Designing a minibinder against a salmonid BRCA1-associated ATM activator 1-like protein

An arginine stood out at the edge of this site, a positive charge beside a largely hydrophobic helical surface. The target was BRCA1-associated ATM activator 1-like from Salmoninae, or possibly one domain of it. Every structure and effect on binding described here came from computation, not experiment.

Target sequence: MDSECLVLLPRVCAVLADPRQSLPDDTSFEKLLDWFTGLTKEDHGLALLESCPCLVDYISTVCLDKTTDPSMLSFSLKLSGLLAASQHGFNLLQDRSILGVAYDSARWQVAGLWEDPSVRIGWIHGLSSMMRHTQAFHFLDRA

Starting binder: LLREFKKEIRELLEKARKAKDPEEKIRILQEALRRLEELDEAFPGNPEADDFIREILGAVWRIFMQ

A model of the two together, with the target as the first chain:
């Protein structure tokens, strides 16, 4: 694991924990997701992401808030799929009841967010990412 | 043309439901999701297409979680 990753990741988490009016543009979210995706391909990279409670907290905040910005929601959906690709990451999200809410299409239709293409793409990509690393999911409980 | 997308994607979901090999089931679901993204790109802002995408994503989730 690159030592820069150990320094940079806490800084990213600090930025994500400050959700105020200064929203990142879609390009910044895409670069961040590319970086996280690369980390999941490294030994210990997924475990490093799982050790950062700010990621799960951010996803929980964004996915459960009806007034969430579509770009933030799309990022959160994609990130949730990336983390849920492992049993441990899936369990972290499900301890917060995140995946059932995030992928409940009736909730998003009621909230009026479904009509935004960024949200639909986030949902598609989040689900696709979740399946990419999915041996654990053959045995998931149907809650 | 939207009708053709819908038909193809529904056929993929039926194949995924019937597949016994988990890796094949996942590969078919991934193909359905790829086609769904193509549908979304081809029919931006189309309410019928958007409703179909929502329906299919729910179905994919249920198949995946079975």
């Amino acid at each position: 694991m690159d030592s820069e990753c150990l320094v940079l990741l806490p800084r990213v988490c600090a930025v994500l924990a400050d959700p105020r009016q200064s929203l990142p543009d879609d390009t910044s979210f895409e670069k961040l997701l590319d970086w996280f995706t690369g980390l999941t391909k490294e030994d210990h990279g997924l475990a490093l992401l799982e050790s950062c409670p700010c990621l799960v907290d951010y996803i929980s905040t964004v996915c459960l808030d009806k007034t969430t910005d579509p770009s933030m929601l799309s990022f959160s959906l994609k990130l949730s799929g990336l983390l849920a690709a492992s049993q441990h990451g899936f369990n972290l999200l499900q301890d917060r009841s995140i995946l059932g809410v995030a992928y409940d299409s009736a909730r998003w239709q009621v909230a009026g967010l479904w009509e935004d293409p960024s949200v639909r793409i986030g949902w598609i990509h989040g689900l696709s990412s979740m399946m990419r690393h999915t041996q654990a999911f053959h045995f998931l409980d149907r809650a | 043309l939207l009708r053709e997308f819908k038909k193809e994607i529904r056929e993929l979901l039926e194949k995924a439901r019937k597949a016994k090999d988990p890796e094949e089931k996942i590969r078919i679901l991934q193909e359905a999701l790829r086609r769904l993204e193509e549908l979304d790109e081809a029919f931006p802002g189309n309410p019928e297409a958007d409703d179909f995408i929502r329906e299919i994503l729910g179905a994919v989730w249920r198949i995946f979680m079975q």

The 66-residue binder engaged through helices 2 and 3. Its D40 and D50 formed salt bridges with that arginine, target R120, while L33, L57, W61 and F64 covered the hydrophobic surface. Residues numbered 90 and above are the target's. Each mutant was built on, and compared with, the template, meaning the best design so far.

1. D40A, D51F, L57M and V60L together were predicted to bind far worse. Alanine in helix 2 gave up a salt bridge to target R120. In helix 3, M57 lost target I124, L60 left L127, and F51 found no steady partner. Both charge pairing and hydrophobic fit probably suffered.

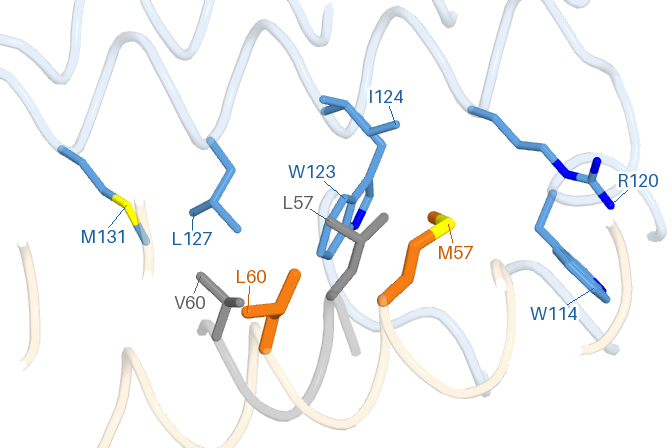
L57M and V60L near target W123, I124 and L127, with old side chains gray, new ones orange and target residues blue. The close-ups each come from a single predicted structure, whose polar contacts are dashed; the description keeps to bonds found in a majority of the models.

2. P47R, D50I, G58T and F64Y, all in helix 3, gave a predicted gain and became the template. Two previously idle positions found partners: R47 formed a salt bridge with target E115, and T58 a hydrogen bond with S105. I50 surrendered a salt bridge but still lay against target R120 and added a backbone hydrogen bond to W114. Y64 kept target M130 and M131 and made a backbone bond to R142. The new polar contacts plausibly outweighed the lost one.

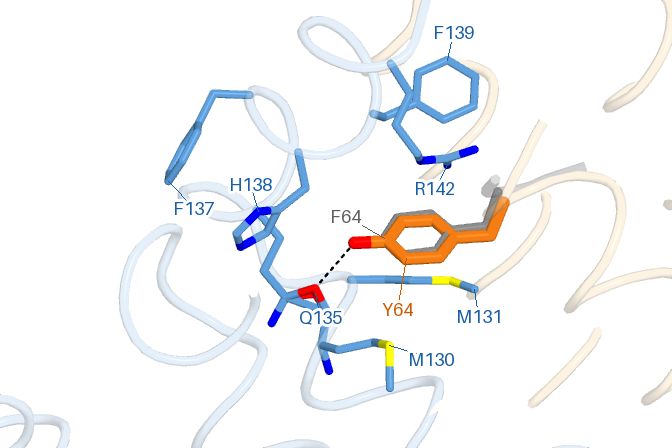
F64Y beside target M130, M131 and R142.

3. With L29A, E37L and R54K, predicted binding was reduced. A29 still reached target M131, and K54 preserved the arginine's contacts. L37, in helix 2, stayed against target I121 and I124 but could not hydrogen-bond to H125. The bonds from binder Q30 to S128 and from I50 to W114 also disappeared, suggesting a mainly polar cost.

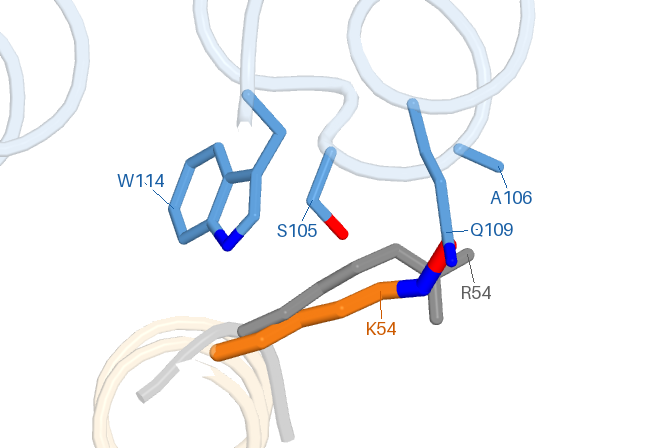
R54K beside target S105, Q109 and W114.

4. The Q30I, D40F, R54F mutant was a far poorer predicted binder. It could not be placed reliably, so its contacts were unknown. In the template, Q30 hydrogen-bonded to target S128, D40 paired with R120, and R54 bonded to Q109. Hydrophobic side chains could have supplied none of these.

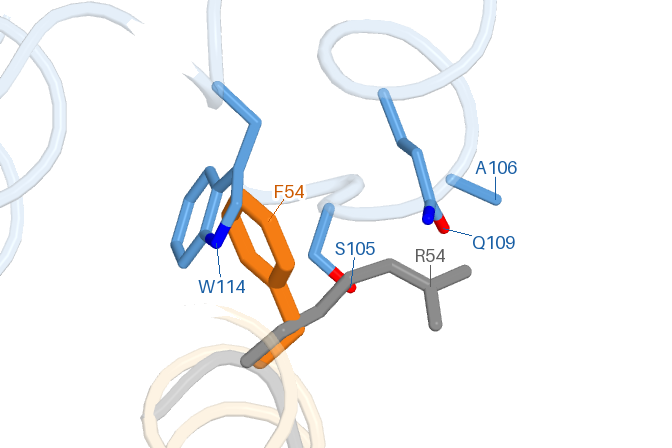
R54F laid onto the earlier design's pose, near target S105, Q109 and W114.

5. Q30N, E37I and Q66V were predicted to destabilize the complex. The shorter N30 kept one hydrogen bond to target S128 but lost the bond to its backbone, and I37, like leucine before it, lost H125. The terminal V66 retained its backbone bond to target R142, so the helix 2 mutations were the likelier cause.

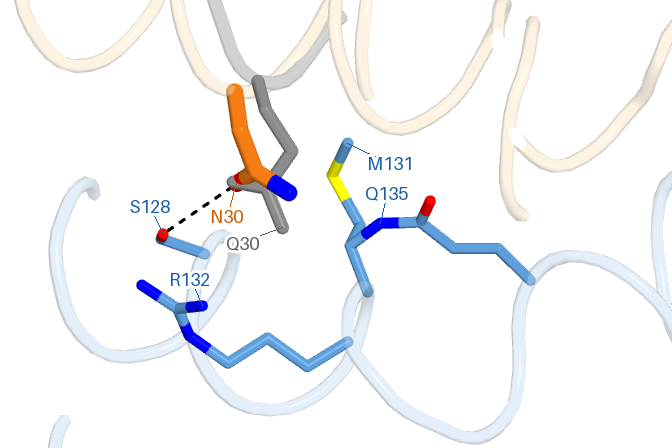
Q30N beside target S128, M131 and R132.

6. K6E, I9L and E11R improved predicted binding and were carried forward. All three lay in helix 1, with no steady target contact before or after. Elsewhere, binder L33 gained target I124 and I53 lost R120. These contacts did not explain the gain.

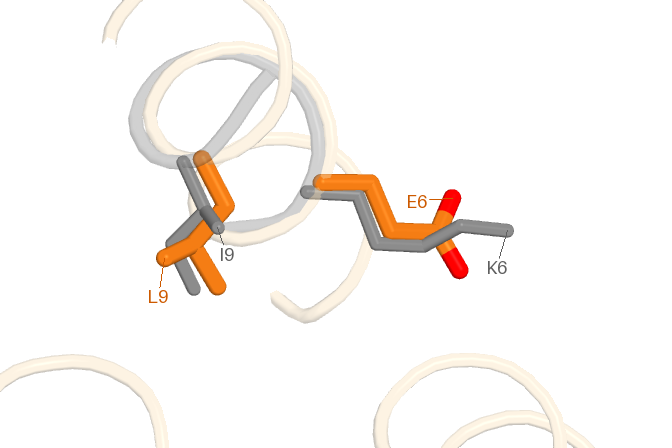
K6E and I9L, with no target residue close enough to draw.

7. E23D, L57E and Y64H produced a large predicted loss. E57 still sat against target W114, W123 and I124, where a carboxylate probably paid heavily for shedding water. H64 kept target M131 but lost the tyrosine's contacts with M130 and H138, including a hydrogen bond to the M130 backbone. D23, in helix 2, only grazed target Q135.

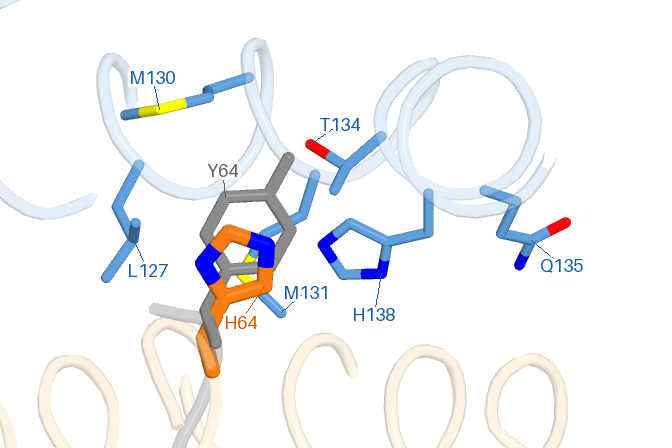
Y64H beside target M130, M131 and H138.

8. The L1S, P22M, P44R mutant was predicted to bind better and became the template. R44, in the loop between helices 2 and 3, newly reached target P117, although it brought a like charge near R120. M22 lost the proline's contacts with target F139 and L140, while S1 made no steady contact. The P117 contact may have helped, but the balance offered no clear explanation.

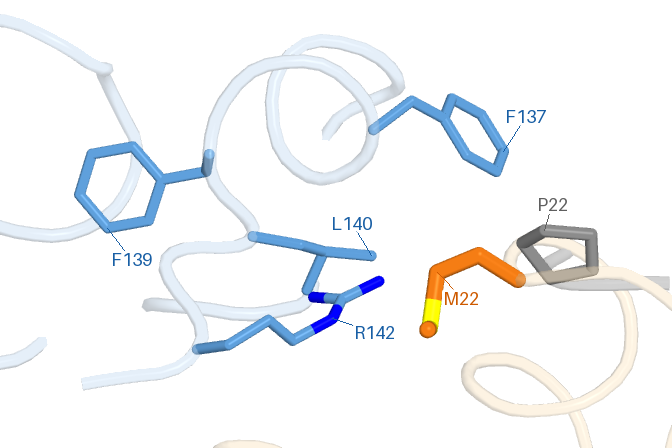
P22M near target F137, F139 and L140.

9. L29R, E37G, I53A and Y64D greatly reduced predicted binding. R29 gained a salt bridge with target D141, but G37 lost I121 and H125, and D64 abandoned M130 and M131. Position 53 remained marginal. Losing the aromatic ring was probably costly, and glycine may also have loosened helix 2.

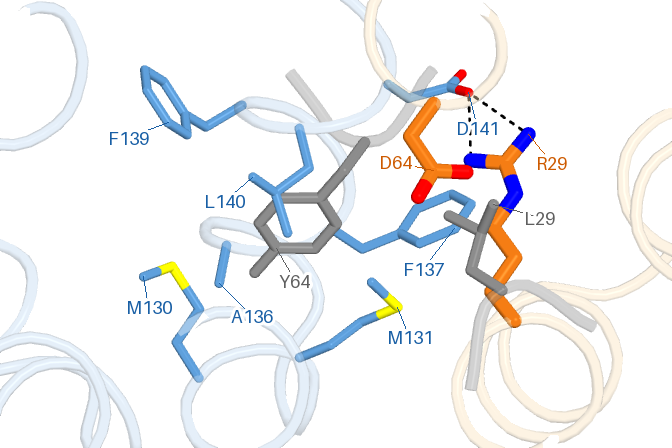
L29R and Y64D near target M130, M131 and D141.

10. Q30R, L36F and I50F were predicted to destabilize the complex severely. No trustworthy arrangement of the two chains emerged. All three mutations added bulk, at positions facing target S128, I124 and R120 respectively, so crowding was a possible cause.

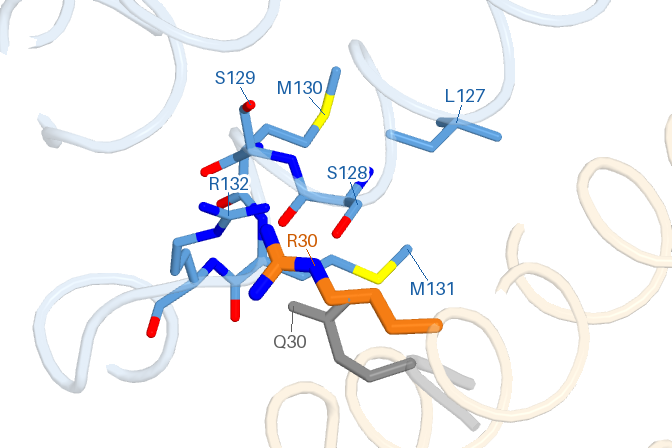
Q30R laid onto the earlier design's pose, near target S128, M131 and R132.

11. E37K, I50D, R54Y and L57Y made a much poorer predicted binder. K37 lost target I121 and H125, and D50 did not recover its original salt bridge. Y54 reached the backbone of target A106 but gave up W114 and the hydrogen bonds to S105 and Q109. Y57 kept the leucine's partners and added R120, evidently without compensating.

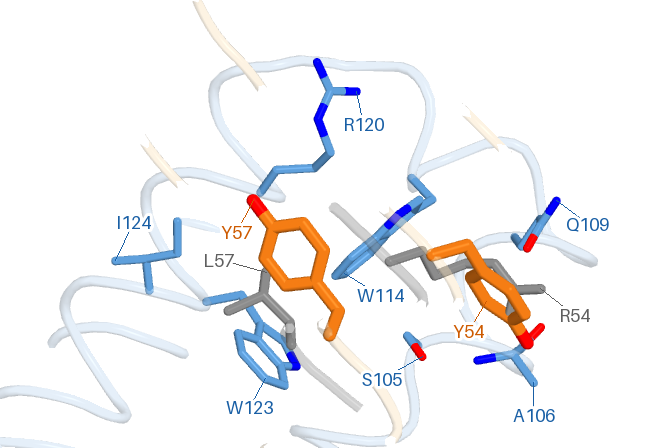
R54Y and L57Y near target A106, Q109, W114 and W123.

12. E23R, I50L and I53L left predicted binding essentially unchanged, and the template stayed. In helix 3, L50 exchanged a backbone hydrogen bond for packing against target W114 and E115, and L53 settled against W114. R23 merely brushed target Q135, while binder R54 lost its bond to Q109. Added packing seemed to offset the lost hydrogen bonds.

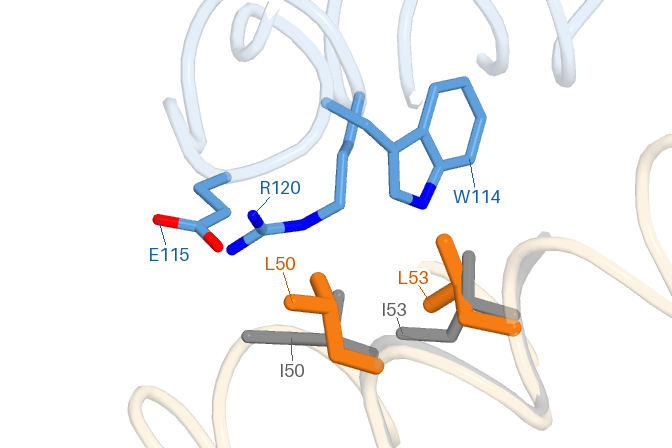
I50L and I53L beside target W114, E115 and R120.

13. The combination of L33M, R54I and Y64Q was predicted to bind far worse. In helix 2, both M33 and its neighbor Q30 lost contacts with target S128. I54 retained only W114, and Q64 scarcely reached the two target methionines. The damage appeared to be spread across both binding helices.

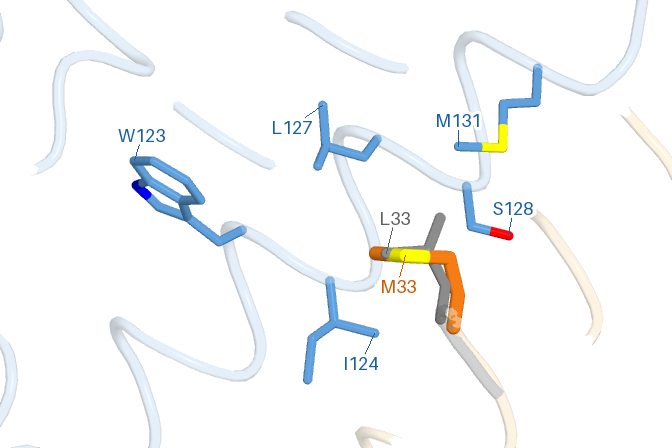
L33M beside target I124, L127, S128 and M131.

14. M22V, L29V and R54L brought a predicted loss. V22 picked up target F137, and V29 kept M131. L54 covered the same residues as arginine but could not hydrogen-bond to target S105 or Q109, suggesting that packing alone was insufficient there. Binder W61 and M65 also lost target M130 and F90, respectively.

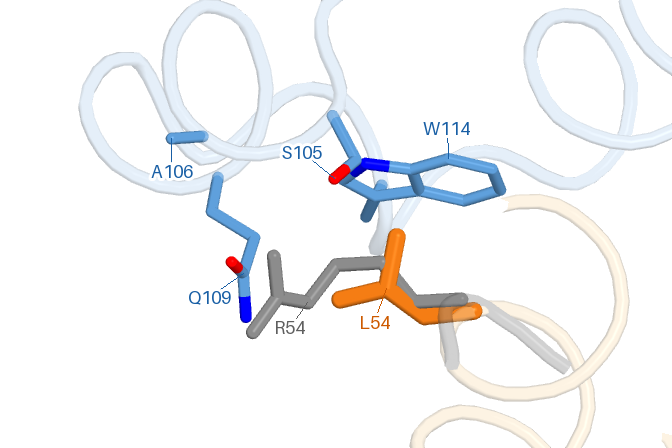
R54L beside target S105, Q109 and W114.

15. M22P, I26Q and A32L, all in helix 2, were predicted to stabilize the complex and entered the template. Where isoleucine had simply rested on target M131, Q26 hydrogen-bonded to the backbone of M131 and R132 and lay against T134 and F137. Binder E23 gained target T134, and K25 and L29 gained F137. The restored P22 made only glancing contact and L32 none, so Q26 was a plausible contributor, though never tested alone.

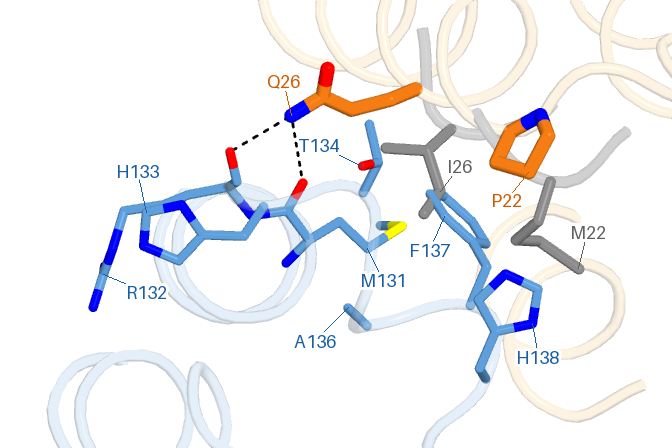
I26Q and M22P near target M131, R132, T134 and F137.

16. With P22R, Q30K and M65L, the mutant was predicted to bind worse. R22 reached target H138, but L65, in helix 3, lost L140. K30 touched target M131 without any of the glutamine's hydrogen bonds, and binder Q26 lost its bonds to the target backbone too. The two glutamines may have supported each other.

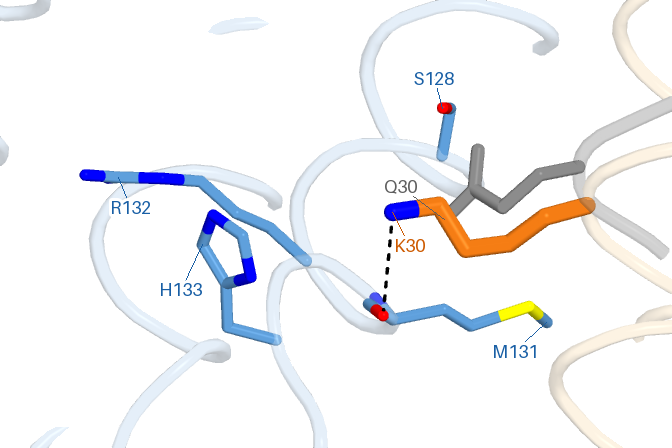
Q30K beside target S128, M131 and R132.

The best design was mutant 15, which had a confidently modelled interface and was predicted to bind far better than the start. It accumulated L1S, K6E, I9L, E11R, I26Q, A32L, P44R, P47R, D50I, G58T and F64Y.

Final sequence: SLREFEKELRRLLEKARKAKDPEEKQRILQELLRRLEELDEAFRGNREAIDFIREILTAVWRIYMQ

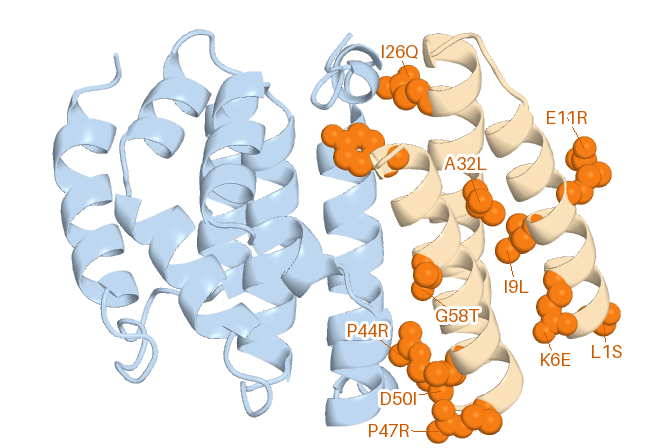
The whole final complex, with the target pale blue, the binder pale orange and side chains that differ from the start as orange spheres.

Because mutations always came in groups, preferences at single positions remain inferences. The predictions favored a hydrophobic center: binder L33 against target I124 and L127, L57 against W114 and W123, W61 against L99 and Y103, and a phenylalanine or tyrosine at 64 over M130 and M131. Either isoleucine or leucine suited position 50.

Around that center, they favored polar side chains of the proper reach: binder Q26 and Q30 for target S128 and the nearby backbone, E37 for H125, D40 for R120, R47 for E115, and R54 and T58 for the rim around S105. They argued against making these positions hydrophobic, shortening or charging Q30, putting a negative charge at 57, or placing a smaller polar residue at 64. Every mutant that replaced Q30, E37, D40, R54 or L57 was a poorer predicted binder.